# An antibody Fv against a Bacillaceae DUF1878 protein

The starting design is an antibody Fv whose light chain rests against a loop and the adjoining helix of its target, a DUF1878 domain-containing protein from Bacillaceae.

Target: MDSRQILDRIQLLEYHMRLLAEAVDKTEYELNKLLVKSNITEREAAEFFALCERMNKVMEEQKAEGFLHFHPLFQEFVSLLPSKLDSREVVTACLRQKVFVPLMTEFNKYL

Starting design: VH: QVQLQQSGAELVRPGTSVKISCKASGYGFEVEEIGWVKQRPGHGLEWIGDIDLGDGETNYNEKFKGKATLTADTSSSTAYMQLSSLTSEDSAVYFCATFDGVLDYWGQGTTLTVSS VL: DIQMTQSSSSFSVSLGDRTTITCKASEDVYGYVAWFQQKPGNAPRLLISGASTLETGVPSRFSGSGSGKDYTLSITSLQTEDVATYYCQQDLKLPLTFGGGTKLEIK

Folding the sequences together gives this model.
Amino acid sequence: MDSRQILDRIQLLEYHMRLLAEAVDKTEYELNKLLVKSNITEREAAEFFALCERMNKVMEEQKAEGFLHFHPLFQEFVSLLPSKLDSREVVTACLRQKVFVPLMTEFNKYL
Amino acid sequence: QVQLQQSGAELVRPGTSVKISCKASGYGFEVEEIGWVKQRPGHGLEWIGDIDLGDGETNYNEKFKGKATLTADTSSSTAYMQLSSLTSEDSAVYFCATFDGVLDYWGQGTTLTVSS
Amino acid sequence: DIQMTQSSSSFSVSLGDRTTITCKASEDVYGYVAWFQQKPGNAPRLLISGASTLETGVPSRFSGSGSGKDYTLSITSLQTEDVATYYCQQDLKLPLTFGGGTKLEIK
Repeated sequence: MDSRQILDRIQLLEYHMRLLAEAVDKTEYELNKLLVKSNITEREAAEFFALCERMNKVMEEQKAEGFLHFHPLFQEFVSLLPSKLDSREVVTACLRQKVFVPLMTEFNKYL
Repeated sequence: QVQLQQSGAELVRPGTSVKISCKASGYGFEVEEIGWVKQRPGHGLEWIGDIDLGDGETNYNEKFKGKATLTADTSSSTAYMQLSSLTSEDSAVYFCATFDGVLDYWGQGTTLTVSS
Repeated sequence: DIQMTQSSSSFSVSLGDRTTITCKASEDVYGYVAWFQQKPGNAPRLLISGASTLETGVPSRFSGSGSGKDYTLSITSLQTEDVATYYCQQDLKLPLTFGGGTKLEIK
């Protein structure tokens, strides 16, 4: 493959990436957009989802035990959240994408 | 301003039951929950439970399950607490208070005396 | 259940003095502490919620602070009307629990 063919392929890919970015930008997949923007790897994303699943389970157990407030659980979530991710952006993105809704609805009270 | 008016003092015999009322009133108020508190000399303040005036949903302190029964009349904005199988240990002042995560506005108290 | 302990049952203090009342929780309560004032023959009155939020109509000489398990109520420039029993209470989780009370008296 010569230099001209390589340049043509790069230009094509750049054009297609712009088209895809425009289409994605119009969606409600705000968490996915945040993960891409923050350079989150697939392994880091799996760890983040596991954290959210664990926090939601703890929250439901605490509700059953009579807890009236979940600010301490939110503080723990923030402390365990990867430094690449901002807690306010994560909570907002999850709610917009409709993932972990019960958990993020509670955490939204503490932002 | 919300105001809570409790029923008057009660003098009753052991083994009987009593029902204490707590009526919420006031302009522009919307009272959702009423909590109940027991006060005996030397024993401080004990939370008995709470009741939602809208749907009647209750939470009880385990110590008072079987002793206290909380009910509500939504149409009159009145909460009730029934105390059953009364003993001298139930002699106390009983308060109702509004509850929205904190016990905010308190009734005047109802003195219950259980004597043989 | 979360136990709330007020180590002092009574204080004698002079008018105009500053005093503090302490309260210790058996586990972290994350600032979910309320303070009540009760005068003889009356119901408790809410003074402070959320450890430090002064309730409407409460004189500014009252203040609250603390974190974790350790909380304080402070009264600056004590007045005669401040003679009362003071209770802390946690509202982090059910059952709601109260401290044993601290009675303030004037010397």

Binder residues carry H: for the heavy chain or L: for the light chain, and unprefixed residues are the target's. Numbering is sequential along each chain.

CDR-L3 follows the target loop: L:L92 and L:L94 make backbone-to-backbone hydrogen bonds with L68 and G66, respectively, and L:D91 has a backbone hydrogen bond to H69. L:L92 and L:K93 lean on F67, while L:L94 lies against G66 and L68. In CDR-L1, L:Y30 meets P72, and L:Y32 covers the histidines H69 and H71.

All structures and outcomes here are computed predictions, untested by experiment. Each trial makes swaps in the working design, the best so far, and is compared with it.

## CDR-L1 and the target's histidines

Is H:F99W/L:Y32I/L:L92R predicted to be at least as good as the starting design? No, it falls far short. The swaps replace side chains lying against F67, H69 and H71 and enlarge one that grazes L68. The variant cannot be placed reliably on the target, and no single swap can be blamed.

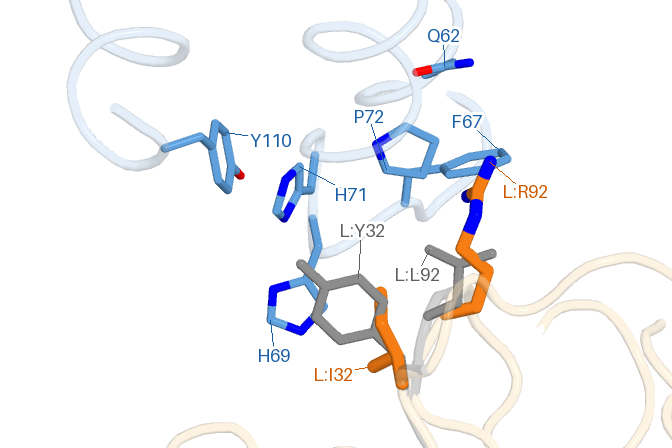
L:L92R and L:Y32I are laid onto the earlier pose near F67, H69 and H71, with old side chains gray, new ones orange and target residues blue. The close-ups each come from a single predicted structure, whose polar contacts are dashed; some don't hold up in repeat predictions, and the text doesn't count them.

Does H:F99R/L:Y30P/L:Y32Q reduce the predicted hold on the target? Yes, greatly. The tyrosines that met H69, H71 and P72 are gone, and no dependable binding position emerges. Losing those rings may be the cause, though the new arginine could also contribute.

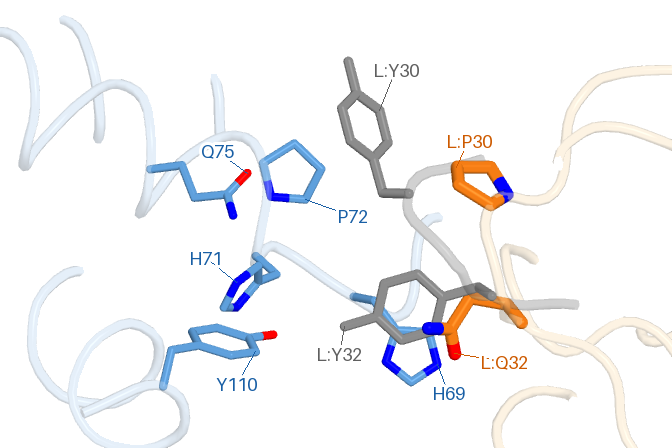
L:Y32Q and L:Y30P appear beside H69, H71 and P72.

With L:Y32D alone, would the binder be expected to hold more firmly? Yes, and this becomes the working design. The aspartate stays against H69 and hydrogen-bonds to H71, where tyrosine only rested. L:Y30 now reaches H71, while L:D91 and L:L92 settle against H69. A short carboxylate can accept hydrogen bonds from histidine, and it probably also lets its neighbors draw closer.

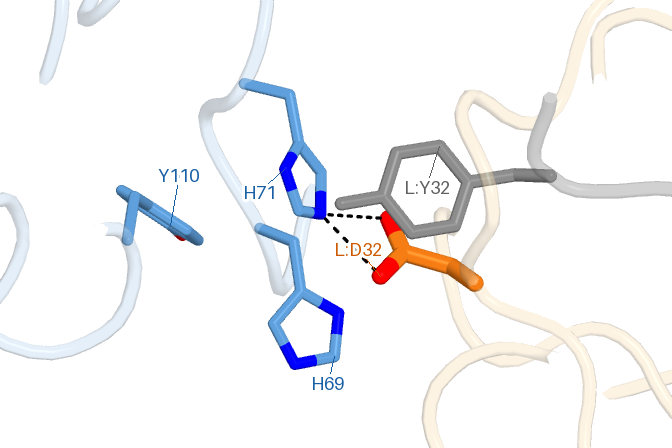
L:Y32D is shown with H69, H71 and Y110.

Does L:Y30G/L:D32S undermine the working design's predicted binding? Yes, severely, and its placement becomes uncertain. Glycine has no side chain to cover H71 and P72, and serine is shorter than the aspartate that bonded to H71. Either loss could matter.

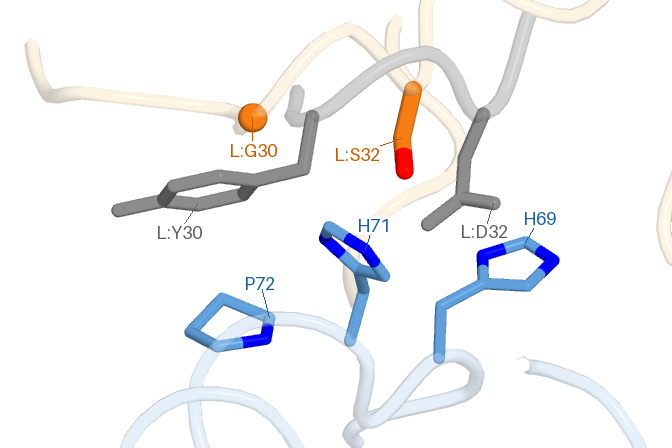
L:D32S and L:Y30G are drawn with H69, H71 and P72.

## L68 and the neighboring helix

Does H:F99N clear the bar set by the working design? Yes, it is predicted to roughly match it, though the swap is not kept. Phenylalanine only brushes L68, and asparagine makes no lasting contact. Elsewhere, H69 gains a hydrogen bond from L:D32 and loses its packing against L:D91. The ring seems to contribute little.

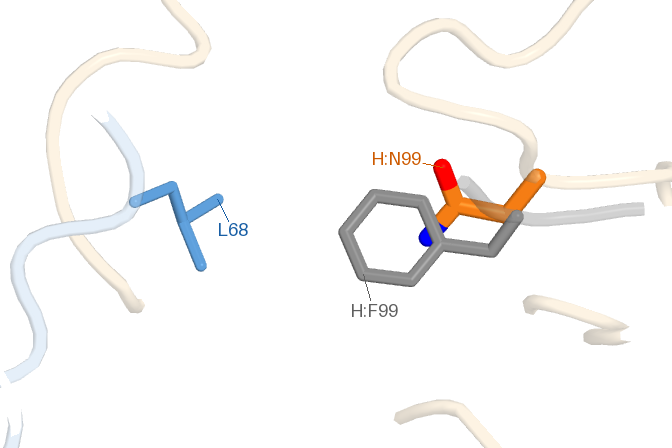
H:F99N is shown near L68.

Does L:L94N loosen the modelled grip? Yes, by a large margin. Leucine lay against L68 and bonded to the backbone of G66, whereas the variant has no trustworthy placement. Asparagine has the same backbone groups, so the likely cause is a polar amide replacing a nonpolar side chain beside L68.

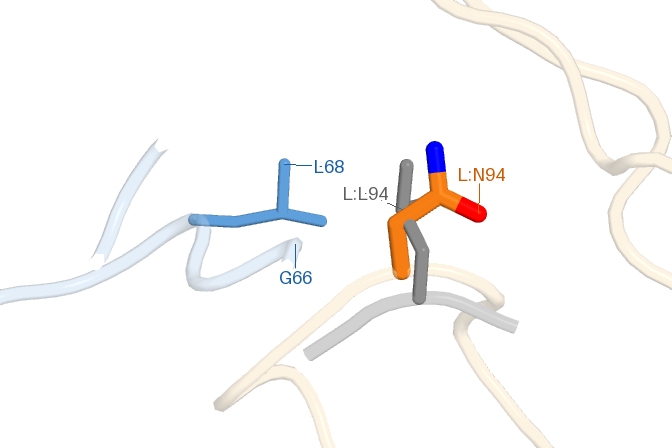
L:L94N appears with G66 and L68.

Would L:Y30W/L:L92Y give a firmer predicted hold? Yes, and both swaps are carried forward. Tryptophan keeps H71 and P72 and extends along the helix to Q75. Tyrosine preserves the leucine's contacts with F67 and H69 and its backbone bond to L68, and adds H71. L:D32 gains a hydrogen bond to H69, while L:D91 stops nestling against that residue. The larger rings plausibly cover more of this surface, but their contributions cannot be separated here.

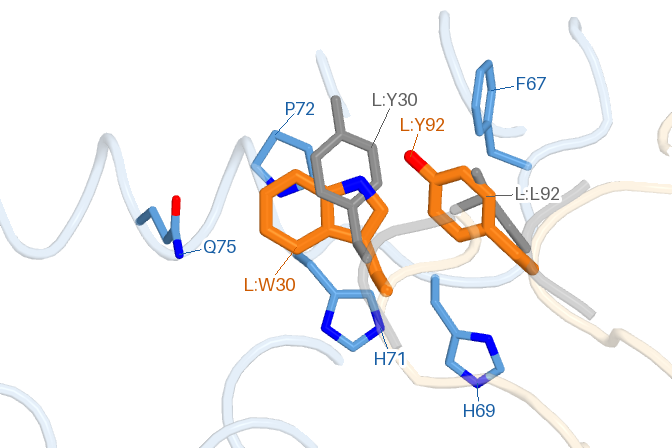
L:L92Y and L:Y30W are shown with F67, H69, H71, P72 and Q75.

Does L:D32P undercut what the working design does well? Yes, the prediction is far worse. Proline still touches H69, but its side chain cannot make the aspartate's hydrogen bonds to H69 and H71. The backbone bond from L:D91 to H69 and the contact between L:Y92 and H71 also vanish, suggesting that the rigid proline disturbs its neighbors' fit.

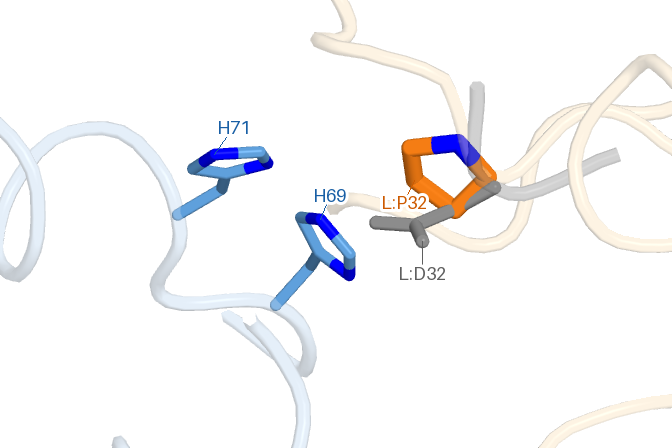
L:D32P is drawn beside H69 and H71.

## CDR-H3 and the light-chain loops

Does H:G101D/L:D91N/L:K93L measure up to the working design? Yes, it is predicted to surpass it, and takes its place. Where glycine had no stable contact, H:D101 meets H69 and forms a salt bridge with K109. L:N91 retains the backbone bond to H69, and L:L93 touches G66 as well as F67. The new charge pair is an appealing explanation, but none of these swaps is tested alone.

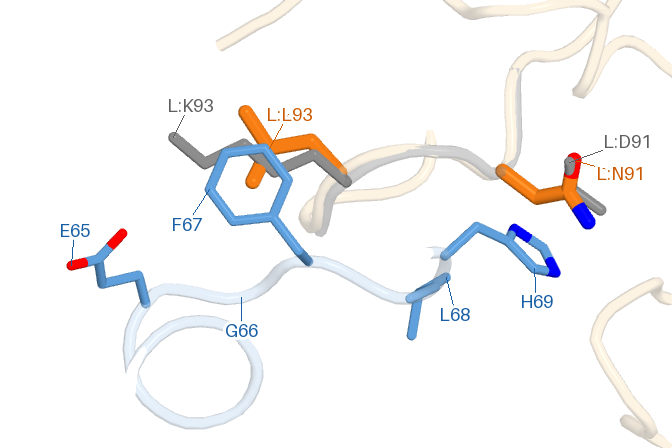
L:K93L and L:D91N appear alongside G66, F67, L68 and H69.

Does restoring the tyrosines with L:W30Y/L:D32Y weaken the computed hold? Yes, sharply. L:Y30 keeps P72 but loses H71 and Q75, and L:Y32 rests on H69 without the aspartate's hydrogen bonds. The salt bridge from H:D101 to K109 and the contact of L:Y92 with H71 go too, so the binder may sit differently across the site.

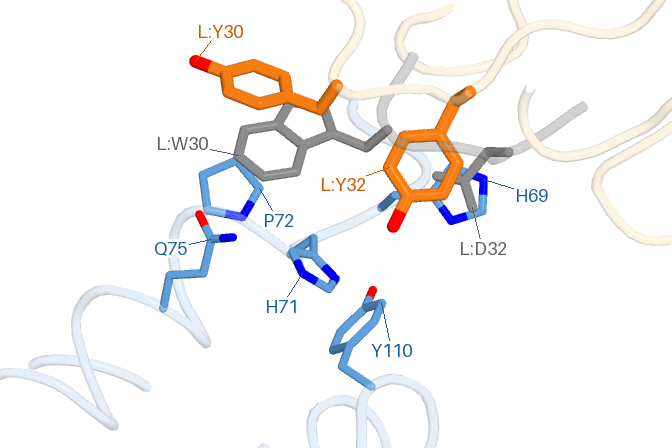
L:D32Y and L:W30Y are shown with H69, H71, P72 and Q75.

Had the swap been L:W30D, would the modelled binder hold more firmly? No, much less firmly, and it cannot be positioned with confidence. Tryptophan spread over H71, P72 and Q75, which a small charged group probably cannot do. The aspartate that suits L:32 thus appears ill suited to this nearby position.

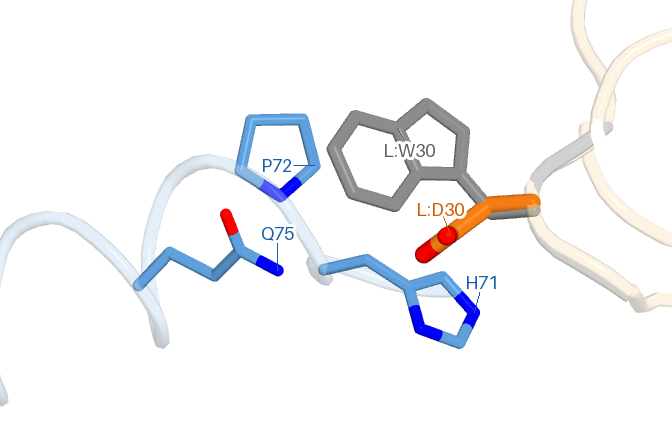
L:W30D is laid onto the earlier pose beside H71, P72 and Q75.

Does L:W30Q/L:Y92L/L:L93K erode the working design's predicted binding? Yes, it is worse. Glutamine keeps H71 and P72 but misses Q75, and leucine gives up H71, while lysine still touches G66 and F67. H69 also loses its hydrogen bonds with L:D32 and L:N91. Reduced aromatic coverage is a plausible cause, though no swap is isolated.

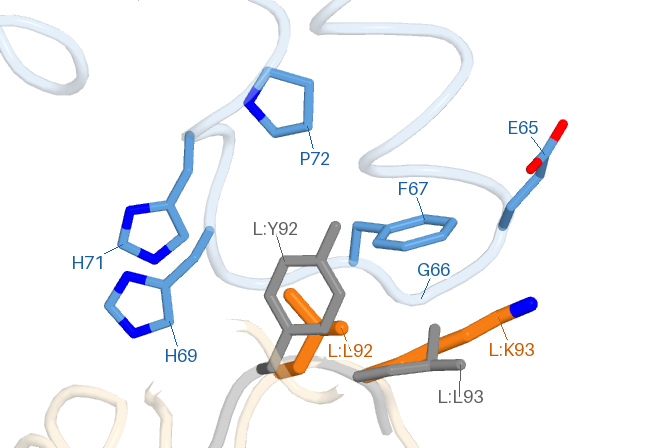
L:Y92L and L:L93K are drawn with G66, F67, H69 and H71.

Is H:F99M/L:D32T/L:Y92V expected to at least equal the working design? No, it falls well short, with no reliable arrangement on the target. It removes both the carboxylate bonded to H69 and H71 and the ring spanning those histidines and F67. These losses probably outweigh the change at H:99, which scarcely reached L68.

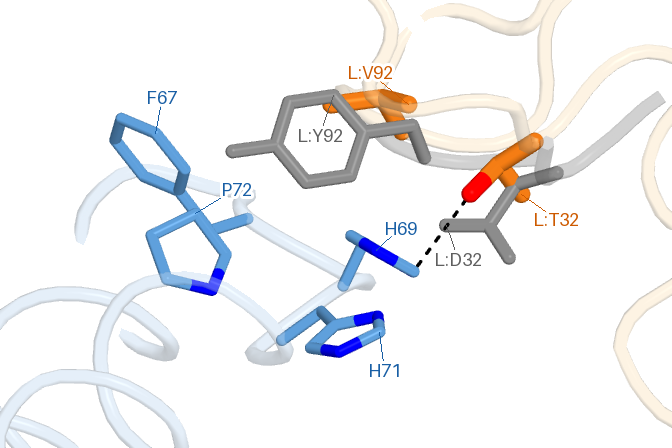
L:Y92V and L:D32T appear near F67, H69 and H71.

## The loops flanking L68 and H69

Does H:F99G reduce the predicted hold? No, it is about the same, and the working design stays. The faint touch on L68 disappears, and H:D101 no longer leans on H69. Removing the whole side chain at so little cost suggests that H:99 is peripheral.

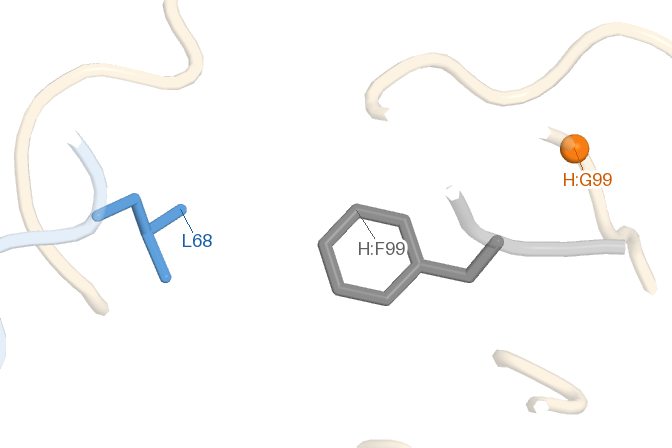
H:F99G is shown with L68.

Would H:F99L/L:N91L/L:Y92L make the computed grip firmer? No, far weaker. The backbone bonds to H69 and L68 survive, but L:92 loses H71, and H:99 no longer grazes L68. These modest changes do not fully explain the drop. Leucine may be unsuitable at the previously polar L:91, but that swap is not tested separately.

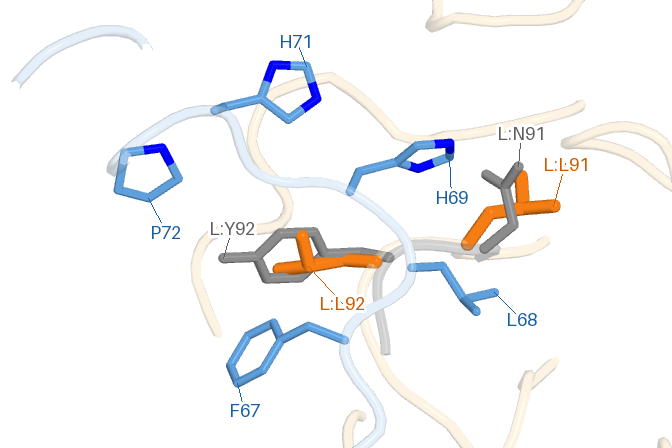
L:Y92L and L:N91L are drawn with F67, L68, H69 and H71.

Does H:D101W/L:L93T undermine the modelled interface? Yes, heavily. Tryptophan lies against H69 and K109 but cannot form the salt bridge, and threonine keeps F67 while losing G66. Bulk seems a poor substitute for a charge opposite K109, although the threonine may share the blame.

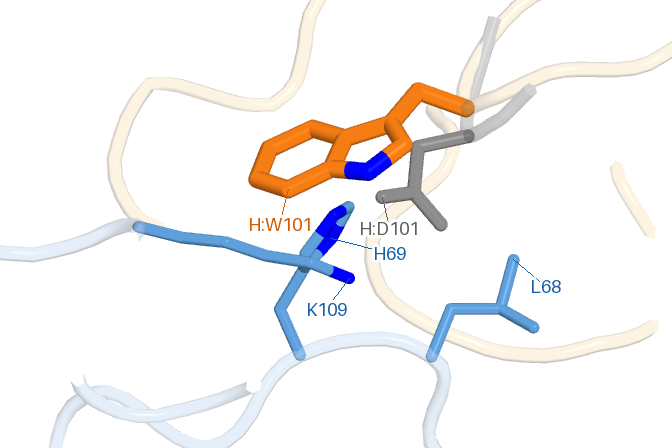
H:D101W appears with L68, H69 and K109.

Does H:F99T meet the working design's standard? Yes, it is predicted to be about level, and is not adopted. Threonine makes no persistent contact where phenylalanine skimmed L68. As with asparagine and glycine, that touch appears dispensable.

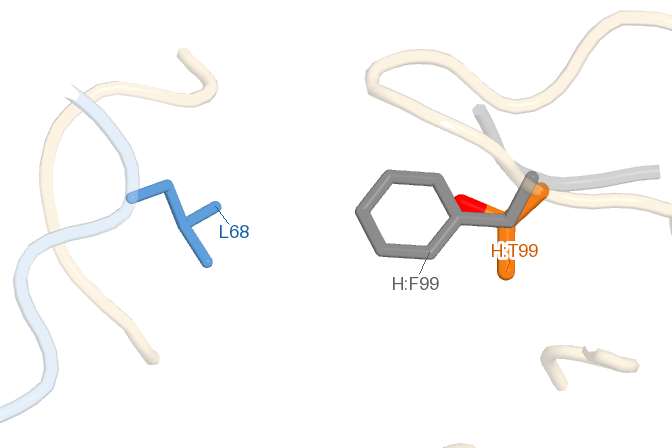
H:F99T is drawn near L68.

Does L:D32Y by itself lessen the expected hold? Yes, greatly. Tyrosine touches H69, but the hydrogen bonds to H69 and H71 are lost, along with the salt bridge from H:D101 to K109 and the contact of L:Y92 with H71. This happens with L:W30 still present, suggesting that the small aspartate helps seat both chains.

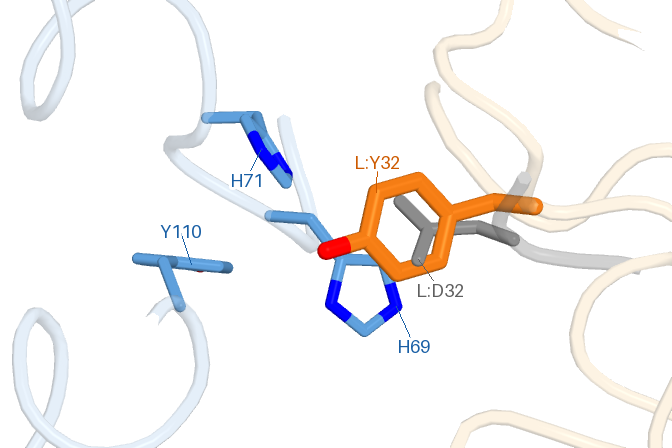
L:D32Y is shown beside H69, H71 and Y110.

## The whole interface

The best design combines H:G101D with L:Y30W/L:Y32D/L:D91N/L:L92Y/L:K93L. It is predicted to be far better than the start, and its interface is modelled with confidence.

Final design: VH: QVQLQQSGAELVRPGTSVKISCKASGYGFEVEEIGWVKQRPGHGLEWIGDIDLGDGETNYNEKFKGKATLTADTSSSTAYMQLSSLTSEDSAVYFCATFDDVLDYWGQGTTLTVSS VL: DIQMTQSSSSFSVSLGDRTTITCKASEDVWGDVAWFQQKPGNAPRLLISGASTLETGVPSRFSGSGSGKDYTLSITSLQTEDVATYYCQQNYLLPLTFGGGTKLEIK

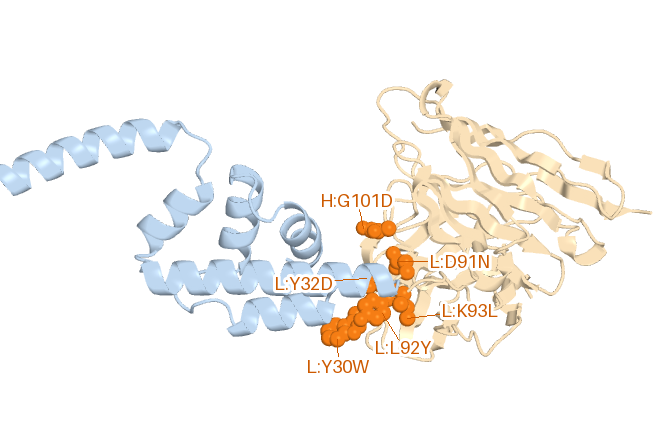
The final complex has the target in pale blue and the binder in pale orange, with side chains that differ from the start as orange spheres.

The predictions most clearly favor aspartate at L:32, hydrogen-bonded to H69 and H71. Around it they favor broad aromatic side chains: tryptophan at L:30 over H71, P72 and Q75, and tyrosine at L:92 across F67 and the histidines. CDR-L3 does best bonded along the target loop through its backbone, with a nonpolar leucine at L:94 against L68. Aspartate at H:101 facing K109, asparagine at L:91 and leucine at L:93 are favored as a group, while H:99 tolerates asparagine, glycine or threonine without gain.

The predictions argue against tyrosine or proline at L:32, aspartate at L:30 and asparagine at L:94. Less certainly, because the evidence comes from combined swaps, they also discourage smaller aliphatic side chains at L:92, leucine at L:91 and giving up the negative charge at H:101.